Student: The binder covers a patch of helix, loop and strand on a bacterial heavy-metal-associated domain-containing protein.

The target's sequence is: MNDTALKNKVIQTLLDIIPHLEIAHHIPGRIRLRISFSGIESLQGVDLGNHVNQIPGILSVRVNALALSAVVEYDPERLDPGLWEALAGLKDRPEQTKEVVDRLLALWG

The starting nanobody is: QVQLVESGGGSVQPGGSLRLSCVVSGYTFSINATGWFRQVPGKGLEWVSGIDRRSGYTYYADSVKGRFTISQDNAKNTVYLQMNSLKPEDTAMYYCAAVRIPPGTFTWYLYWGKGTQVTVSS

This is the structural model for those sequences.
């Protein structure tokens, strides 16, 4: 069995970083995220890449902390582009968190 | 320890130019990016510009695009901010910052200089 604790840790890490992110530019397969300065400051020392790279469909993550940005390349056949939009919207619609988490967990399915 | 020392601040009239320097020492082989922030007393920090150490790609806040140029001399571990067409609203304390990414990790640490004052006024 894939490690359930690992999946939960990855999802919790994503939920912790979402308030600090905005989508700057998105096409299927490639998303550029803007990271707030408060996020850059508060997330230092946290190994985000070790968890984010475990997500099925992610091909690469590049972070430039002093450009306040990250670029994620992903397989849109595996990771639905709409899921990124749903994640980014959670700060405005926190009641949708369980539905989005269920969609994330399905990636390992 | 990573240390950052800024210099080159001062007073200039509107339309003038200044060049800031930031010398980085310490864990310099792990420094992935450097950049500049500024702060007006009573306001929060505003990001100004950043440069990726390896690729040399540069990034700018909209408020300074076309007027400011960030550059680096990696042999001297120095980052520069050329500020042209200065305006009174550019008046601030300018801080150099660096990002250290320990090898083999996706983790970052921020380091800050003490700042250098830039004043743009008649």
């Amino acid at each position: 069995m894939n490690d359930t604790a690992l999946k939960n840790k990855v999802i919790q890490t994503l939920l912790d970083i979402i308030p600090h992110l905005e989508i700057a530019h998105h096409i299927p397969g490639r998303i550029r995220l803007r990271i707030s300065f408060s996020g850059i400051e508060s997330l230092q020392g946290v190994d985000l890449g070790n968890h984010v790279n475990q997500i099925p469909g992610i091909l690469s993550v590049r972070v430039n902390a002093l450009a306040l940005s990250a670029v994620v390349e992903y397989d849109p056949e595996r990771l639905d582009p709409g899921l990124w939009e749903a994640l980014a919207g959670l700060k405005d619609r926190p009641e949708q968190t369980k539905e989005v988490v269920d969609r994330l967990l399905a990636l390992w399915g | 320890q990573v240390q950052l020392v800024e210099s080159g601040g001062g007073s200039v009239q509107p339309g003038g130019s200044l060049r800031l320097s930031c010398v980085v020492s310490g864990y310099t082989f792990s420094i992935n990016a450097t950049g500049w922030f500024r702060q007006v007393p009573g306001k929060g920090l505003e990001w100004v510009s950043g440069i990726d150490r390896r690729s040399g790609y540069t990034y700018y806040a909209d408020s300074v695009k076309g007027r400011f140029t960030i550059s680096q001399d990696n042999a001297k571990n120095t980052v520069y901010l050329q500020m042209n067409s200065l305006k009174p609203e550019d008046t601030a304390m300018y801080y150099c910052a660096a990002v250290r990414i320990p090898p083999g990790t996706f983790t970052w640490y921020l380091y800050w200089g003490k700042g250098t004052q830039v004043t743009v006024s008649s």

What holds them together?

Tutor: Mainly the binder's CDR3 loop, helped by CDR1 and the framework. All structures and binding outcomes here come from computation rather than measurement. Numbering is sequential along each chain, with no antibody scheme.

Student: Each variant edits the baseline, the best binder so far. What about T107L, where CDR3's threonine rests against target Gly45 and Val46?

Tutor: It is predicted to bind more weakly. No reliable pose emerges, so the contacts cannot say why.

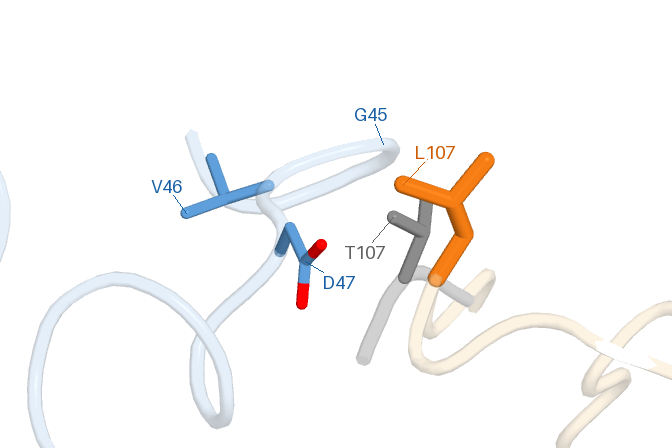
T107L beside target Gly45, Val46 and Asp47, with the old side chain gray, the new one orange and target residues blue. Dashes in these pictures mark polar contacts in a single prediction; the text follows the consensus of the predictions, so the two can differ.

Student: And I101K+F106L+T107I, all in CDR3? Ile101 has no lasting contact, while Phe106 meets target Leu48, Gly49, Val61 and Val63.

Tutor: This comes out far ahead in the prediction and becomes the baseline. Lys101 grazes target Val63, Leu106 keeps the phenylalanine's partners except Val63, and Ile107 lies against Gly45 and Asp47. Leucine may suit that greasy patch, but no edit can be credited alone.

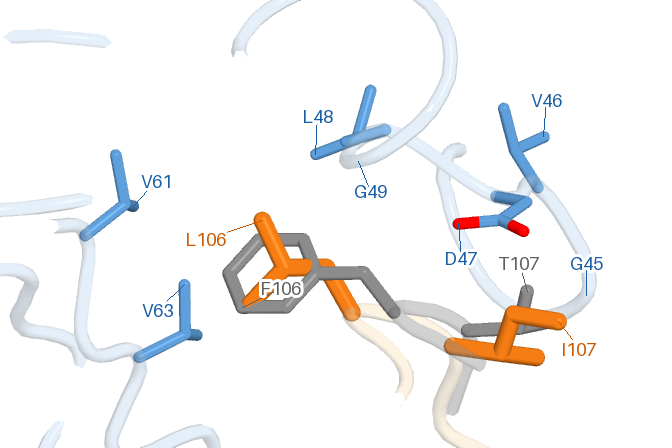
F106L+T107I with target Gly45 through Gly49, Val61 and Val63.

Student: In CDR1, Gly35 just brushes target Leu66. What does G35F do?

Tutor: Predicted binding is much weaker. The ring reaches Leu66, as does binder Tyr59, but binder Phe37 loses that contact. Binder Trp47 also loses its hydrogen bond to Leu66's backbone and its contact with target Leu68. The bulk probably displaces these framework contacts.

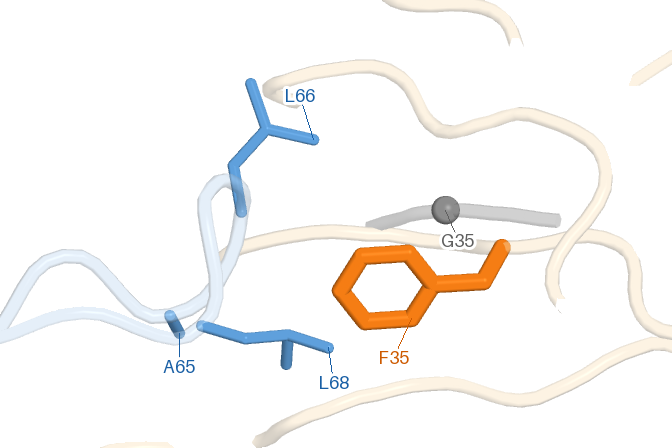
G35F with target Ala65, Leu66 and Leu68.

Student: What about V99E? That CDR3 valine leans on target Ala65 and Leu66.

Tutor: The variant is predicted to bind more tightly and is carried forward. Glu99 keeps those contacts and hydrogen-bonds to Ala65's backbone, although binder Leu110 leaves target Ile40. Likely its carbon stem preserves the packing while its carboxylate satisfies a backbone amide.

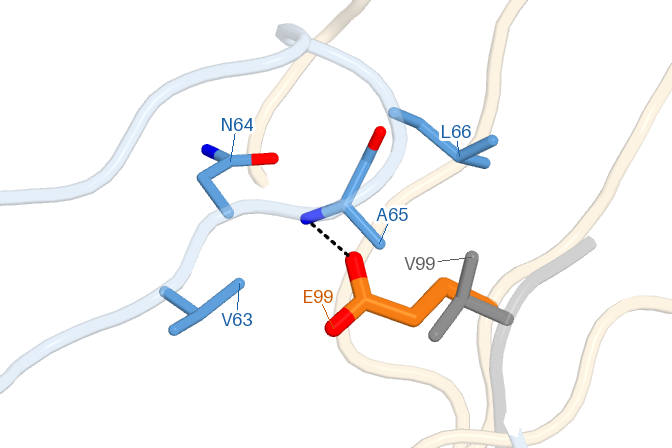
V99E with target Val63, Asn64, Ala65 and Leu66.

Student: Take A97Q+K101A+L106V in CDR3. Ala97 touches target Leu66, Lys101 now hydrogen-bonds to Val63's backbone, and Leu106 meets Leu48, Gly49 and Val61.

Tutor: It falls far behind in the prediction, with no dependable pose. Crowding at 97, a lost bond at 101 or shorter reach at 106 could each contribute.

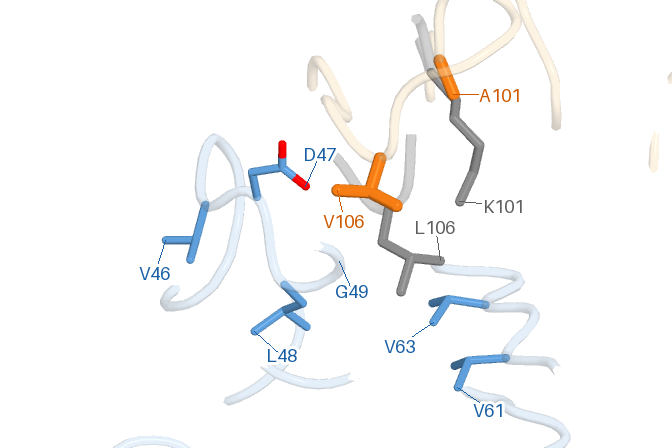
L106V+K101A laid onto the baseline's pose, with target Val46 through Gly49, Val61 and Val63.

Student: How does I107Y fare, given that isoleucine sits against target Gly45 and Asp47?

Tutor: It is predicted to bind much more weakly. Its placement is uncertain, so I can only suggest that a rigid ring fits this target loop poorly.

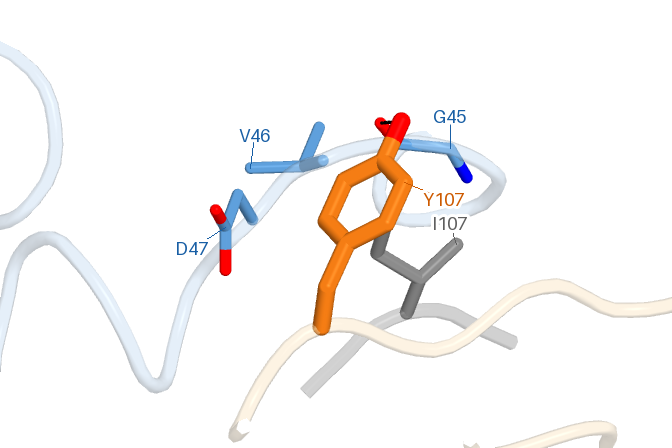
I107Y with target Gly45, Val46 and Asp47.

Student: What about G35F with Glu99 present? The glycine still only skims target Leu66.

Tutor: It comes out far behind in the prediction, this time without a trustworthy pose. The ring seems hard to accommodate in either background.

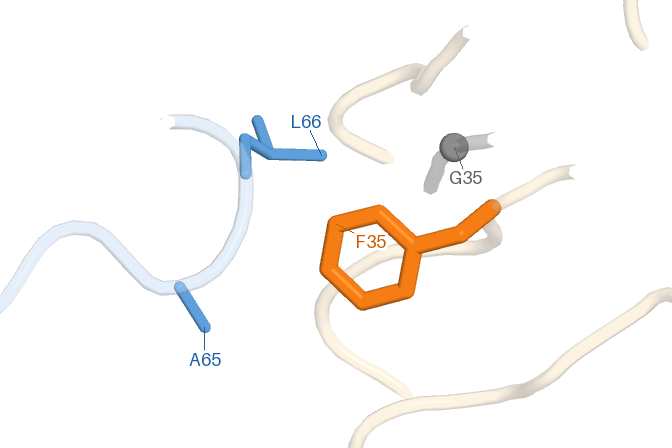
G35F with target Ala65 and Leu66.

Student: And G35R, at that same light contact with Leu66?

Tutor: Much weaker binding is predicted, and the pose is unresolved. Arginine and phenylalanine differ chemically but are both large, which suggests a shortage of room.

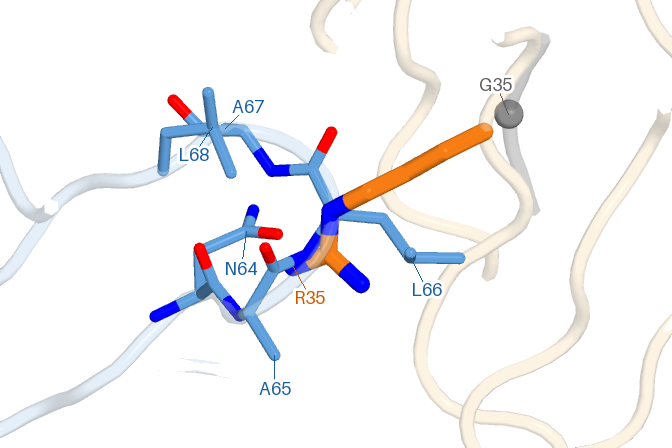
G35R laid onto the baseline's pose, with target Asn64 through Leu68.

Student: In CDR2, Tyr59 rests on target Ala67. What happens with Y59W?

Tutor: Predicted binding is about the same, so tyrosine stays. Tryptophan keeps Ala67 and reaches target Asn64, but the extra contact apparently adds little.

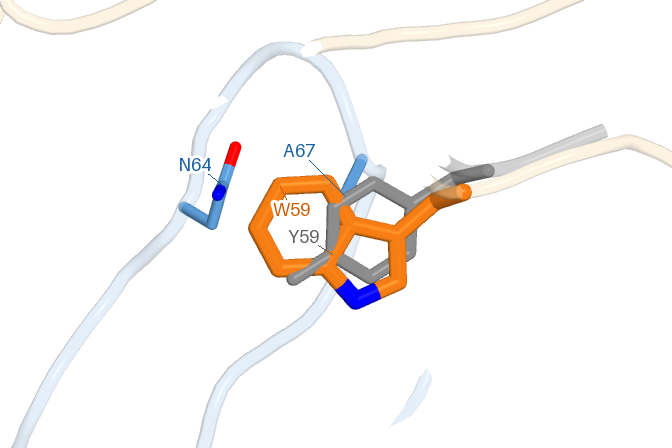
Y59W with target Asn64 and Ala67.

Student: Consider E99T+K101V+L106I. Glu99 and Lys101 bond to the backbone of target Ala65 and Val63, respectively, and Leu106 covers Leu48, Gly49 and Val61.

Tutor: The prediction puts it far behind and offers no credible pose. Valine cannot make lysine's side-chain bond, and threonine may not reach as glutamate does, but the edits cannot be separated.

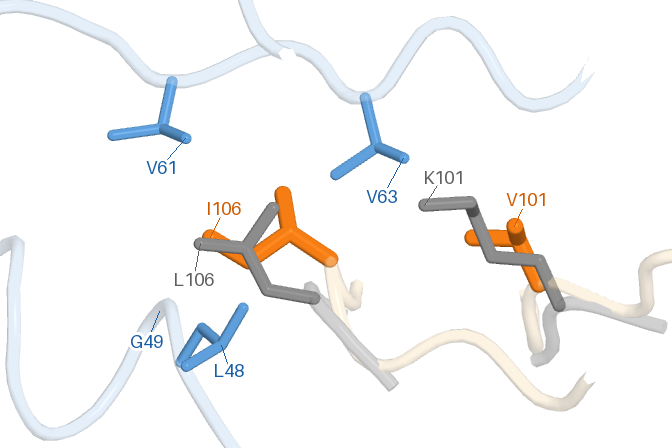
L106I+K101V with target Leu48, Gly49, Val61 and Val63.

Student: What if I107Q replaces the isoleucine beside target Gly45 and Asp47?

Tutor: It comes out roughly level in the prediction, and isoleucine stays. Gln107 hydrogen-bonds to Gly45's backbone and touches Asp47. Binder Glu99 gains a bond to target Leu66's backbone, and binder Leu106's backbone bonds to Asp47 and Leu48. These gains may merely repay the cost of shedding water from polar groups.

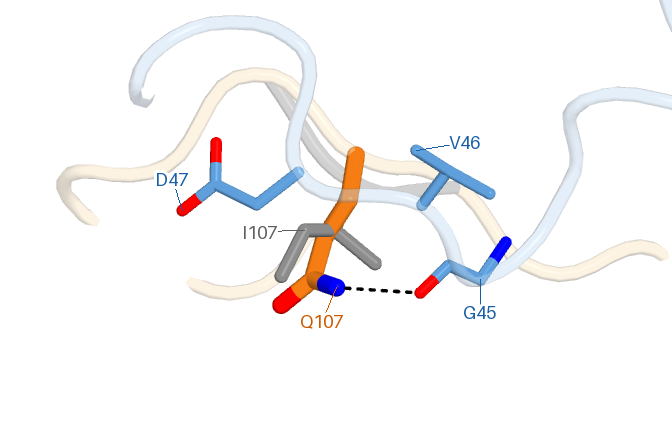
I107Q with target Gly45, Val46 and Asp47.

Student: Gly50 in CDR2 makes glancing contact with target Leu66. What about G50A?

Tutor: Tighter binding is predicted, making this the baseline. Ala50 settles against Leu66 and binder Glu99 bonds to that residue's backbone, though binder Trp47 loses target Ala67. The methyl probably fills a small gap.

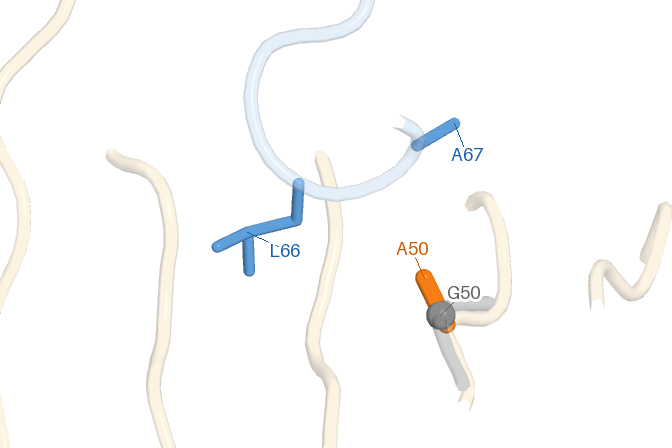
G50A with target Leu66 and Ala67.

Student: And A50F, enlarging the side chain that lies against Leu66?

Tutor: That comes out behind in the prediction. Phe50 touches target Asn64, Leu66 and Ala67, but binder Ala33, Trp47 and Tyr59 lose Leu66, Leu68 and Ala67, respectively. The gap seems to fit a methyl better than a ring.

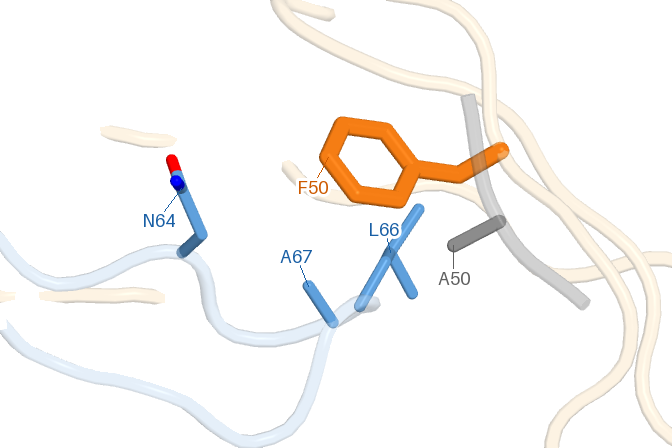
A50F with target Asn64, Leu66 and Ala67.

Student: What about W108F? CDR3's tryptophan nestles among target Ile40, Leu43, Gln44, Leu48, Val63 and Ala65. It hydrogen-bonds to Ile40's backbone and pairs backbone to backbone with Gly45.

Tutor: It is predicted to bind more weakly. Phenylalanine retains most contacts but loses Leu48 and the Ile40 bond. Both its smaller ring and the missing indole NH plausibly matter.

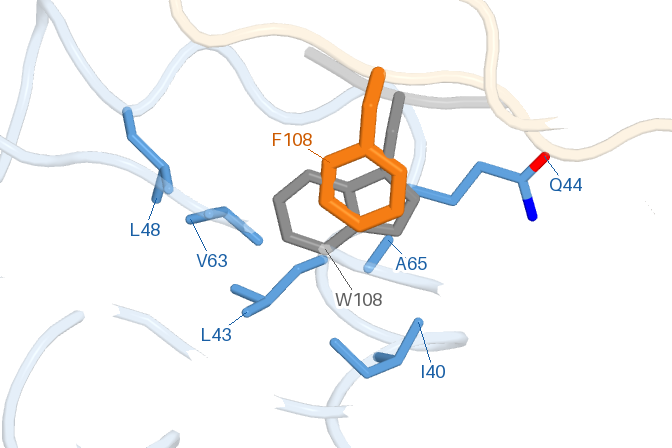
W108F with target Ile40, Leu43, Gln44, Leu48, Val63 and Ala65.

Student: Consider Y59I+I107R+L110F. Tyr59 touches target Ala67, and Ile107 touches Gly45 and Asp47. CDR3's Leu110 meets target Phe37, Gln44 and Leu66, with its backbone bonded to Gln44.

Tutor: In the prediction, it trails far behind. Ile59 makes no stable contact, and Phe110 trades target Phe37 for Ile40 and Ala65. Arg107 bonds to Gly45's backbone and adds Val46, while binder Leu106 gains bonds to Asp47 and Leu48. However, binder Ala97 loses Leu66 and Glu99 loses its Ala65 bond. Those losses may outweigh the gains, though no single edit can be blamed.

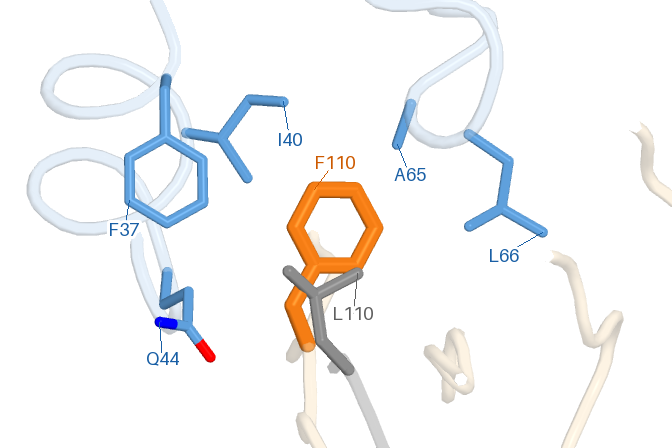
L110F with target Phe37, Ile40, Gln44, Ala65 and Leu66.

Student: How about W108M, replacing the tryptophan that fills the pocket and bonds to target Ile40?

Tutor: Binding is predicted to be much weaker. Methionine keeps the Gly45 backbone pairing but loses the Ile40 bond, Leu48 and Val63. Binder Ala33 also leaves target Leu66, Glu99 loses its bond there, and Leu106 leaves Val61. Together with phenylalanine, this suggests that a broad ring steadies the surrounding interface.

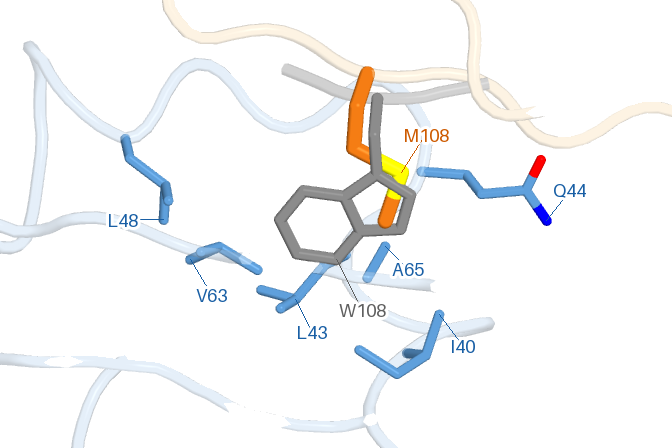
W108M with target Ile40, Leu43, Gln44, Leu48, Val63 and Ala65.

Student: And L110A, where leucine spans target Phe37, Gln44 and Leu66?

Tutor: It lands far behind in the prediction, with no convincing pose. Alanine is presumably too short to bridge those residues.

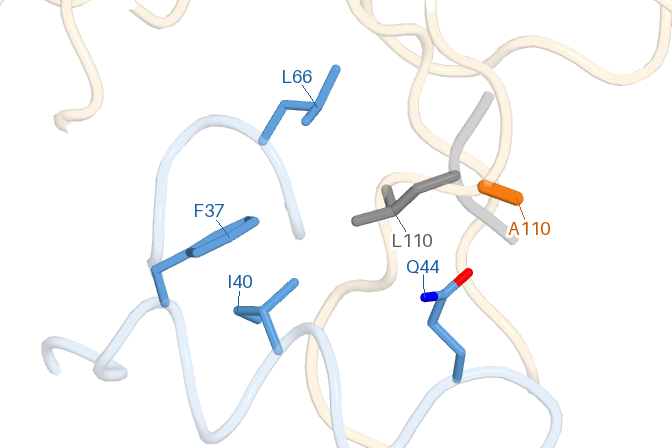
L110A laid onto the baseline's pose, with target Phe37, Ile40, Gln44 and Leu66.

Student: Which design is best overall?

Tutor: The one carrying G50A+V99E+I101K+F106L+T107I. It is predicted to bind far more tightly than the start, with moderate confidence in the interface.

Its sequence is: QVQLVESGGGSVQPGGSLRLSCVVSGYTFSINATGWFRQVPGKGLEWVSAIDRRSGYTYYADSVKGRFTISQDNAKNTVYLQMNSLKPEDTAMYYCAAERKPPGTLIWYLYWGKGTQVTVSS

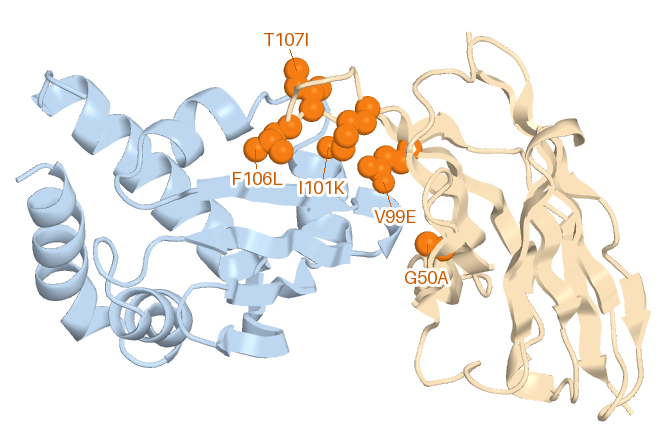
The whole final complex, with the target pale blue, the binder pale orange and side chains that differ from the start as orange spheres.

Student: So what does this target want from a binder?

Tutor: The predictions favor tryptophan at binder position 108, filling a largely hydrophobic pocket and bonding to target Ile40's backbone, and leucine at 110, bridging target Phe37 and Leu66. Around Leu66, they favor glycine at binder position 35, alanine at 50 and glutamate at 99 to reach the target's backbone. The binder's framework completes the surface, with Phe37, Leu45 and Trp112 against target Phe37, and Trp47 against Leu66 and Leu68.

Binder position 107 accepts isoleucine or glutamine, and 59 accepts tyrosine or tryptophan. Lys101 and Leu106 belong to the best design, but neither was tested alone. The predictions argue against bulk at 35 or 50, leucine or tyrosine at 107, and smaller side chains at 108 or 110, and they give little reward to new contacts that displace those around target Leu66.